Shaping a minibinder for a DUF177 protein

An isoleucine on a loop offers a hydrophobic foothold at the edge of a binding site rich in acidic side chains. It belongs to the target, a DUF177 domain-containing protein from unclassified Elusimicrobiota. The binder is a 69-residue miniprotein that meets the site with two helices.

Target sequence: MQENDPLVFRYADIKAEGGRNVKLAPAPAAYADVFDSPDTLKKLRLELDFSVGGDSILLEGRIYAELELICARCGDPLARAFEDSFDEVYPDSLEYIDARELIRETVALVAPIKVLCSDACKGRCLVCGVNRNSKTCGCRTDKASPFSALKDLDLKTPGKPGKKNSK

Starting binder: NKRERRKLLRELKRRMLKEKRKKEEMLKLLLKNKGSKSYKLKIKIFLRILKRKKKNYGKRFEFEWNKRQ

Predicted starting complex, target first:
Amino acid sequence: MQENDPLVFRYADIKAEGGRNVKLAPAPAAYADVFDSPDTLKKLRLELDFSVGGDSILLEGRIYAELELICARCGDPLARAFEDSFDEVYPDSLEYIDARELIRETVALVAPIKVLCSDACKGRCLVCGVNRNSKTCGCRTDKASPFSALKDLDLKTPGKPGKKNSK
Amino acid sequence: NKRERRKLLRELKRRMLKEKRKKEEMLKLLLKNKGSKSYKLKIKIFLRILKRKKKNYGKRFEFEWNKRQ
Repeated sequence: MQENDPLVFRYADIKAEGGRNVKLAPAPAAYADVFDSPDTLKKLRLELDFSVGGDSILLEGRIYAELELICARCGDPLARAFEDSFDEVYPDSLEYIDARELIRETVALVAPIKVLCSDACKGRCLVCGVNRNSKTCGCRTDKASPFSALKDLDLKTPGKPGKKNSK
Repeated sequence: NKRERRKLLRELKRRMLKEKRKKEEMLKLLLKNKGSKSYKLKIKIFLRILKRKKKNYGKRFEFEWNKRQ
């Protein structure tokens, strides 16, 4: 029975067992605060491998995270799975091995900073905001850039520019 | 023996450098976007992780060496 937390271990217990392998699937809500959105983390699995040395214990861990992220180009939600690993050596001066902070930090950094739904993502229309990967819009600003807006201003004074010298 | 010890040291250093390069690329991207509050938190966490790994590199080597003896 673990004392207060499934990620806190007695050093002496692991040493007496000659090592330990632990597999856990913590509730994603326990890590919701490390992401911008509390709904980002959908599933988390941990695999912890404790190896006993003469005067220390090595923890080798892996995380497997399923995230709902936002495409950096079009802004639509997308699902991706990521994994990462970590390790730490604990001296025999410790009564407890606490893996909580190491795991939180690993989870917080598991995903790339920016992710795309596809390498070919077309993004959103600058005028109407539709996702160009799924819909087509008739907006013309991608061909009629700011220069078209300037031309419209000039059309109202074809023979008498608006900046003529009035006296 | 000394040859095996040097081989293990090179193996661990290579692994550490590969991981360091990956983390440094991530840090560069975070610094590019440092105006976001969420990126500031991730930068702090990232720097803490780098400091911990640097501090613990020697401990990891001694563990692996003693385990293999």

All structures and binding outcomes here come from computation, and none has been measured. Each trial makes one or more replacements in the baseline, the best design so far.

Trial 1. Binder Phe63, on the second helix, changes to Tyr. The phenylalanine rests on a patch formed by target Ser51, Val52, Gly53, Ser56, Ile57 and Leu58. The variant is predicted to perform like the baseline, which stays. Tyrosine hydrogen-bonds to the backbone of target Ser51 and touches Gly53, Leu58 and Val89, so a polar contact may compensate for altered packing.

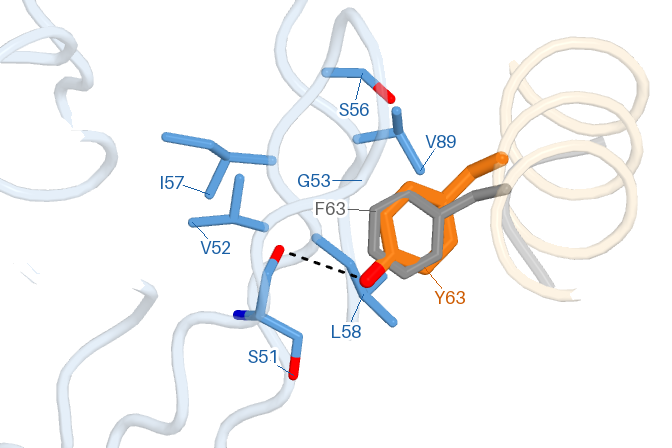
Binder Phe63 to Tyr, with the old side chain gray, the new one orange, and target residues including Ser51, Gly53 and Leu58 blue. Dashes in these pictures mark polar contacts in a single prediction; the text counts only contacts that most of the models share.

Trial 2. The binder takes Ile45 to Val, Arg52 to Val, Arg60 to Lys and Phe63 to Leu. Ile45 touches target Glu105 and Leu109, Arg52 pairs with target Glu105, Arg60 pairs with target Glu60 and Asp87, and Phe63 covers its patch. Next to the baseline, predicted binding is far worse. No reliable pose emerges, though giving up two arginines and an aromatic ring probably costs both charge pairing and packing.

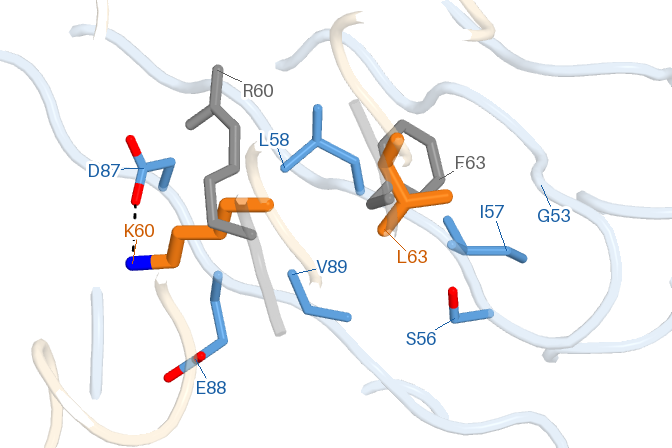
Binder Phe63 to Leu and Arg60 to Lys, near target Leu58, Asp87 and Val89.

Trial 3. Binder Arg60 changes to Glu. Besides forming salt bridges, the arginine lies against target Leu58 and Val89. The modelled interface is less stable, and its geometry is uncertain. The likely cause is repulsion, since an acid now occupies the position that faced target Glu60 and Asp87.

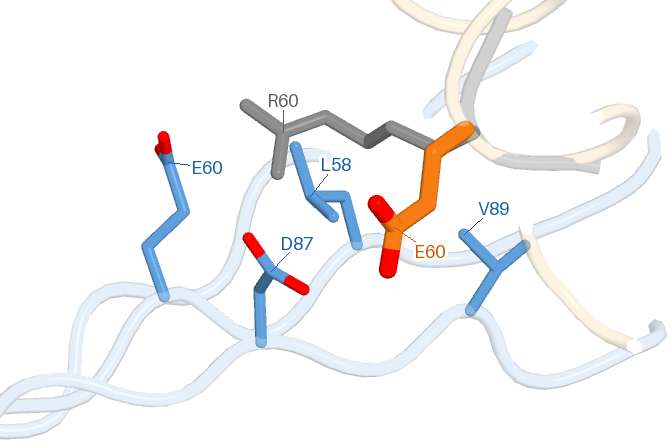
Binder Arg60 to Glu, with target Leu58, Glu60, Asp87 and Val89.

Trial 4. The binder's second helix takes Tyr39 to Met and Lys51 to Glu. Tyr39 touches the target's loop isoleucine, Ile113, while Lys51 has no lasting partner. The variant is expected to match the baseline and is not kept. Met39 still reaches Ile113 and Glu51 stays unengaged, which suggests that little changes at the interface.

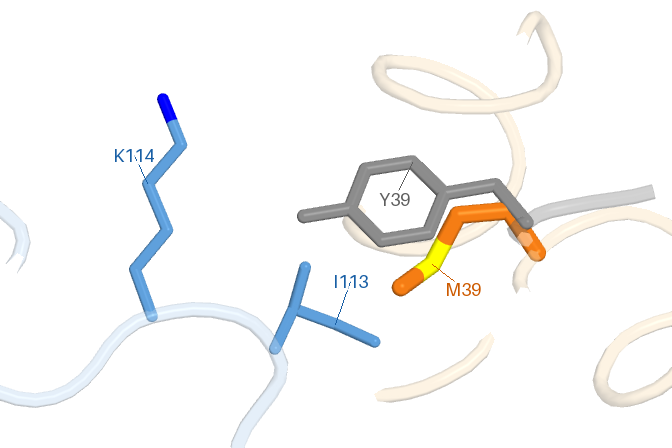
Binder Tyr39 to Met, beside target Ile113 and Lys114.

Trial 5. Binder Tyr39 to Met now comes alone, again altering a contact with target Ile113. Predicted binding is about as good as the baseline's, and Tyr39 stays. This time methionine only grazes Ile113, and binder Lys23 loses its salt bridge to target Asp84. Neither contact appears decisive.

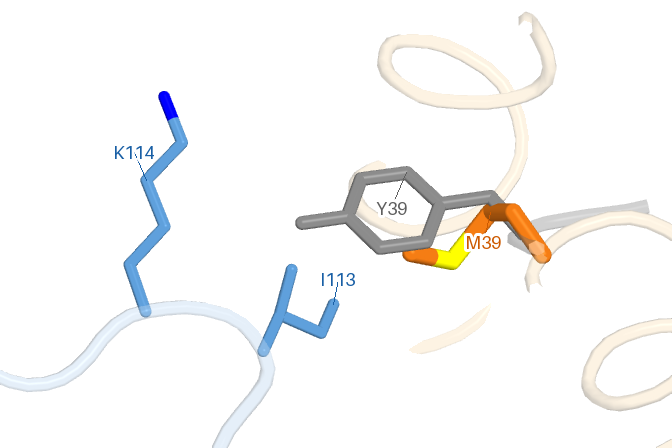
Binder Tyr39 to Met alone, with target Ile113 and Lys114.

Trial 6. The binder takes Ser38 to Asp, Lys42 to Tyr, Ile49 to Lys and Glu64 to Val. In order, the old residues hydrogen-bond to target Asp36, lean on Leu109, touch Glu105 and brush Leu58. The computed interface is far less stable, with no dependable placement of the binder. An aspartate facing target Asp36 could be repelled, but the other replacements may share the blame.

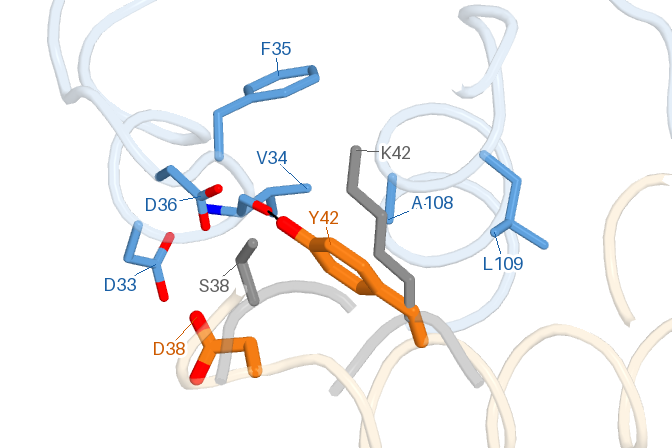
Binder Lys42 to Tyr and Ser38 to Asp, near target Val34, Asp36 and Leu109.

Trial 7. The binder takes Leu30 to Val, Ser38 to Lys, Lys42 to Gly and Ile45 to Leu. Leu30, on the first helix, touches target Ile113, Ser38 bonds to target Asp36, and the other two meet target Leu109. The variant is predicted to underperform the baseline. Its contacts are unresolved, but glycine may loosen the helix, and lysine may be too long to reproduce serine's hydrogen bond.

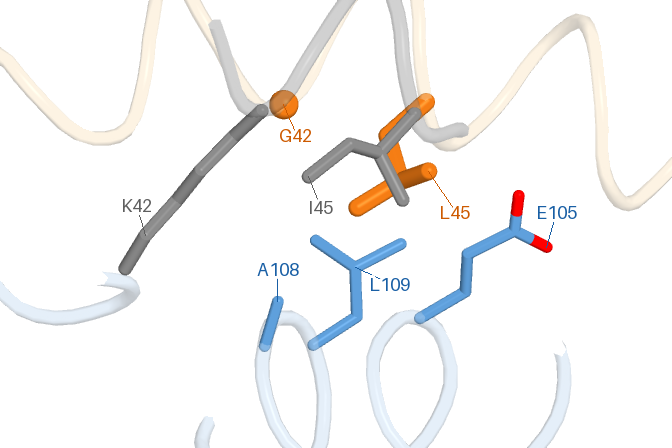
Binder Ile45 to Leu and Lys42 to Gly, with target Glu105, Ala108 and Leu109.

Trial 8. The binder takes Leu30 to Tyr, Tyr39 to Arg, Ile49 to Pro and Arg60 to Asp. The first two positions contact target Ile113, the third Glu105, and the last Glu60 and Asp87. Next to the baseline, the variant is expected to bind far worse. It finds no convincing pose. Proline tends to break helices, and aspartate repeats the charge reversal of trial 3, so both are suspects.

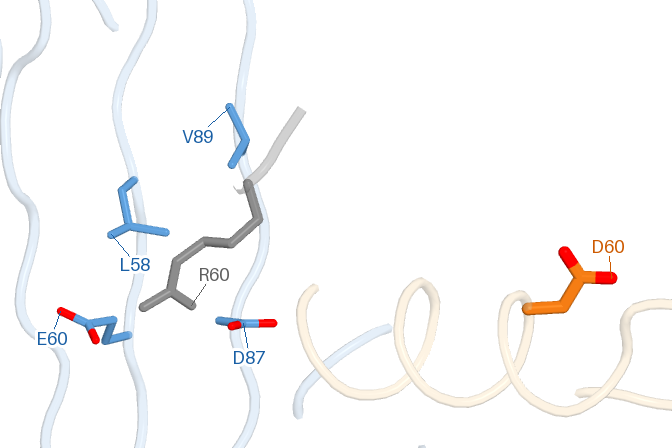
Binder Arg60 to Asp, laid onto the baseline's pose, with target Leu58, Glu60, Asp87 and Val89.

Trial 9. The binder takes Asn56 to Arg, Arg60 to Asn, Phe63 to Asn and Lys67 to Trp. Asn56 hydrogen-bonds to target Glu88, Arg60 and Phe63 share target Leu58, and Lys67 has no regular contact. The predicted interface is far less stable, and no arrangement can be trusted. Short, polar asparagines probably supply neither the arginine's reach and charge nor the ring's broad surface.

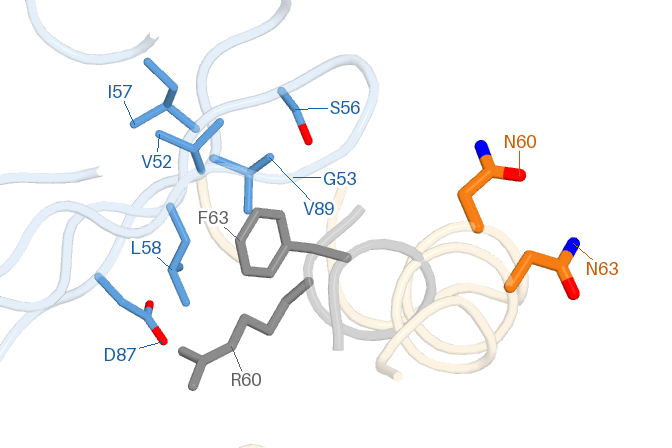
Binder Phe63 to Asn and Arg60 to Asn, laid onto the baseline's pose, near target Gly53, Leu58 and Asp87.

Trial 10. Binder Leu29, which touches target Ile113 from the first helix, changes to Trp. The computed performance is level with the baseline, so leucine stays. Tryptophan reaches target Ile113 and Lys114, and binder residues 36 to 38 gain contacts with target Asp36. Binder Lys23, Tyr39 and Phe46 each lose a contact, however, and the gains and losses may cancel.

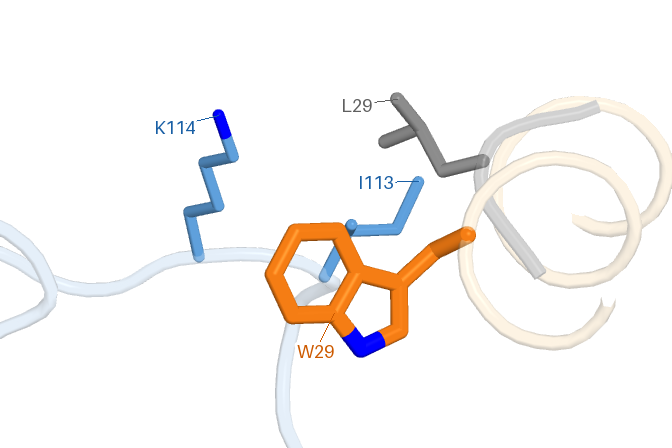
Binder Leu29 to Trp, with target Ile113 and Lys114.

Trial 11. The binder takes Lys53 to His, Asn56 to Lys, Arg60 to Lys and Phe63 to Asn. The old residues line the target's strands, respectively grazing Asp87, bonding to Glu88, bridging Glu60 and Asp87, and covering the Leu58 patch. Predicted binding is far worse than the baseline's, with no settled pose. As in trial 2, a positive charge at position 60 seems insufficient when the ring and other contacts change too.

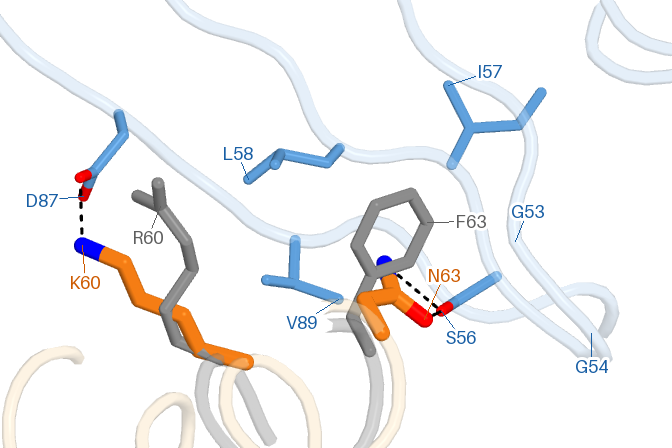
Binder Phe63 to Asn and Arg60 to Lys, near target Gly53, Leu58 and Asp87.

Trial 12. Binder Leu29 changes to Met and Ile45 to Glu. Leu29 sits against target Ile113, and Ile45 against target Glu105 and Leu109. The modelled interface is less stable, and its contacts cannot be assigned. Glu45 is the likelier cause, since it brings an acid toward another acid and a hydrophobic side chain, but it is not tested alone.

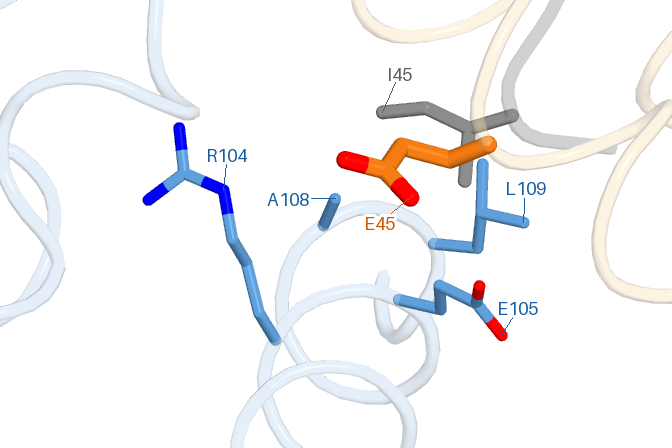
Binder Ile45 to Glu, with target Arg104, Glu105, Ala108 and Leu109.

Trial 13. Binder Lys23, which forms a salt bridge from the first helix to target Asp84, changes to Tyr. The variant is predicted to outperform the baseline and takes its place. Tyrosine makes no persistent contact, so any benefit looks indirect. Binder Asn33 now meets target Ile113 as Tyr39 lets go, and binder Ser36 and the Ser38 backbone gain hydrogen bonds to target Asp36.

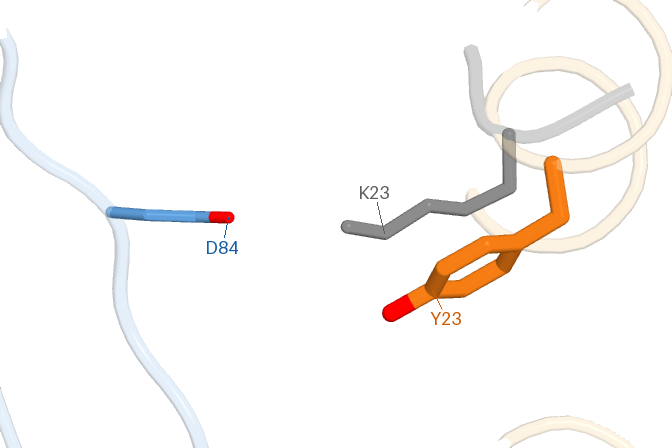
Binder Lys23 to Tyr, with target Asp84.

Trial 14. Binder Lys42, which lies against target Leu109, changes to Ile. Next to the new baseline, predicted binding is worse. Isoleucine hardly reaches Leu109 despite being more hydrophobic. Lysine's long, flexible carbon chain probably spans a gap that a short, branched one cannot.

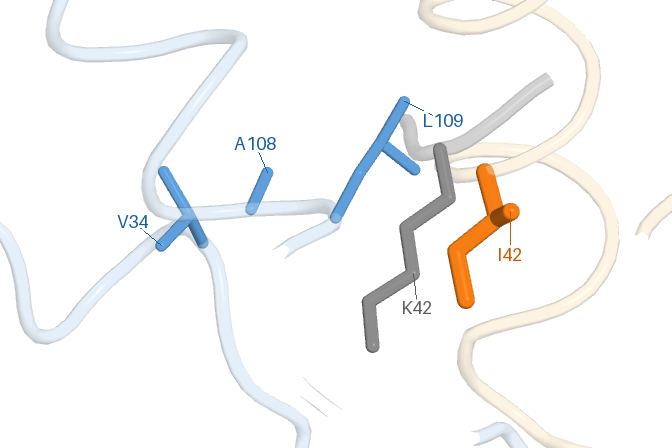
Binder Lys42 to Ile, with target Val34, Ala108 and Leu109.

Trial 15. The binder's first helix takes Met16 to Tyr and Leu29 to Glu. Met16 has no stable target contact, and Leu29 only skims target Ile113 in this baseline. The predicted interface is far more stable, and both replacements carry forward. Glu29 rests on Ile113, while Tyr16 remains unengaged. Binder Tyr23 now bonds to target Asp84 and touches Leu109, and binder Arg52 reaches target Leu102, although binder Asn33 and Lys53 lose contacts. The binder may be seated better overall, but neither replacement can be credited alone.

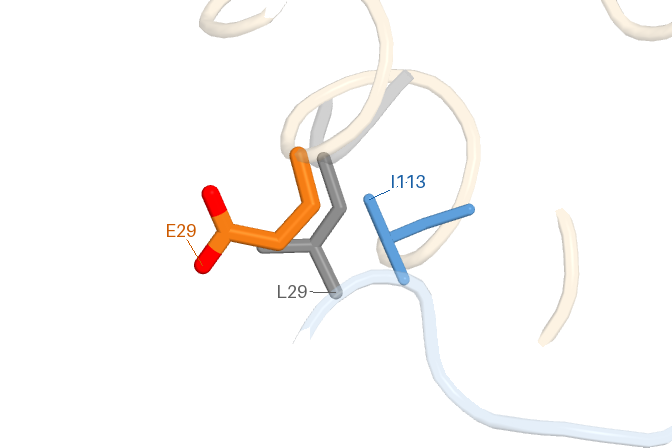
Binder Leu29 to Glu, with target Ile113.

Trial 16. The binder takes Glu25 to Arg, Leu30 to Ala, Lys37 to Arg and Asn56 to Ser. Glu25 has no steady partner, Leu30 touches target Ile113, the loop residue Lys37 holds target Asp36, and Asn56 meets target Asp87 and Glu88. The variant is expected to perform like the baseline and is set aside. Ala30, Arg37 and Ser56 keep those same partners, which may explain the tolerance even as binder Met26 and Lys42 leave target Leu109.

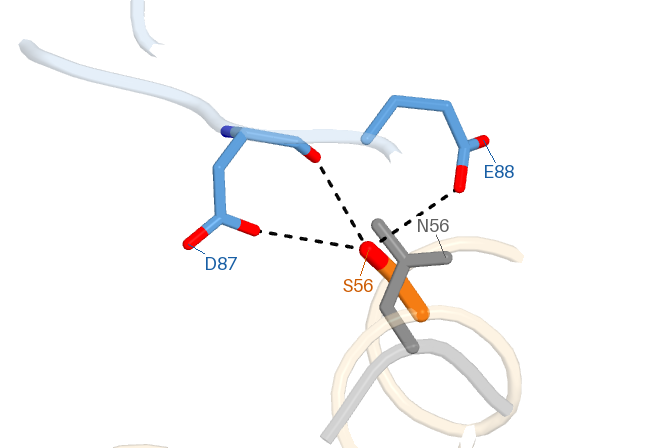
Binder Asn56 to Ser, with target Asp87 and Glu88.

Trial 17. The binder takes Lys22 to Arg, Met26 to Ile, Glu29 to Leu and Phe46 to Val. Lys22 pairs with target Asp84, Met26 touches target Leu109, Glu29 touches target Ile113, and Phe46 meets both Leu109 and Ile113. The variant is predicted to bind better and becomes the baseline. Arg22 keeps the salt bridge, Leu29 rests on Ile113, Ile26 brushes it, and Val46 holds Leu109. A few contacts vanish, including binder Tyr23's bond to Asp84, so the contacts do not readily explain the gain.

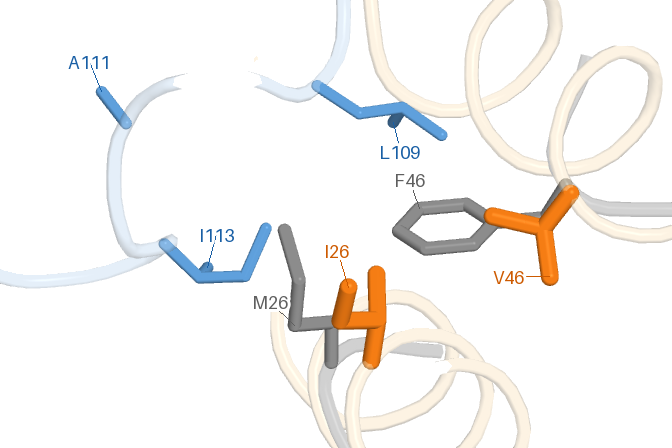
Binder Phe46 to Val and Met26 to Ile, with target Leu109, Ala111 and Ile113.

Trial 18. The binder takes Ile45 to Val, Ile49 to Tyr, Lys59 to Val and Phe63 to Asn. Ile45 presses on target Glu105 and Leu109, Ile49 grazes them, Lys59 touches target Val89, and Phe63 covers its patch. The modelled interface is far less stable. Both valines keep their partners, while Tyr49 skims target residues 85 to 87. Asn63 bonds to target Ser56 and touches Leu58 but leaves the rest of the patch, and binder Glu64 comes close to target Glu60. Lost ring packing and repulsion may outweigh a new salt bridge from binder Arg52 to target Glu88.

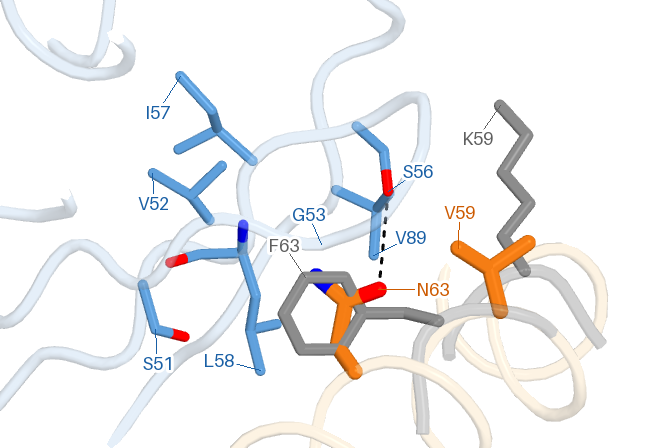
Binder Phe63 to Asn and Lys59 to Val, near target Ser56, Leu58 and Val89.

The best design overall is that of trial 17, predicted to bind far better than the start. It carries Met16 to Tyr, Lys22 to Arg, Lys23 to Tyr, Met26 to Ile and Phe46 to Val, with position 29 back at leucine.

Final binder: NKRERRKLLRELKRRYLKEKRRYEEILKLLLKNKGSKSYKLKIKIVLRILKRKKKNYGKRFEFEWNKRQ

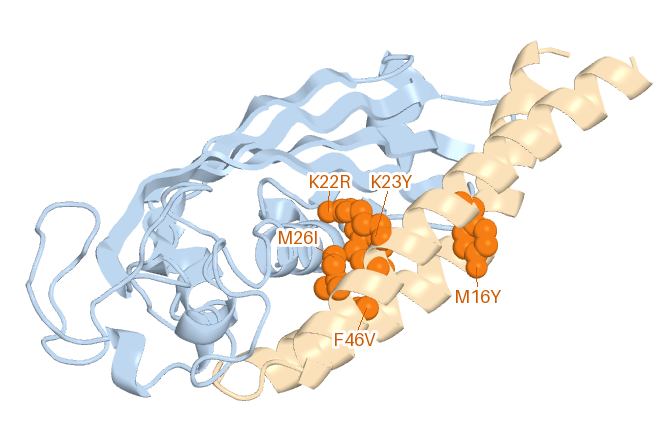
The final complex, with the target pale blue, the binder pale orange, and side chains that differ from the start as orange spheres.

Along the target's strands, the predictions favor an aromatic ring, Phe or Tyr, at binder position 63, and an arginine at 60 to pair with target Glu60 and Asp87. A small hydrogen-bonding residue, Asn or Ser, suits binder position 56. Against the target's helix, the favored design uses Arg48 and Arg52 to meet the acids Glu101 and Glu105, and gathers Tyr23, the long Lys42, Ile45 and Val46 around target Leu109.

At the target's loops, binder Ser36, Lys37 and Ser38 supply hydrogen bonds to Asp36, while binder Leu29, Leu30 and Asn33 surround Ile113, where varied side chains appear acceptable. The predictions argue most directly against an acid at binder position 60 and a short, branched residue at 42. With less certainty, because those replacements come in groups, they also discourage acids at 38 and 45, proline within the second helix, and loss of the ring at 63.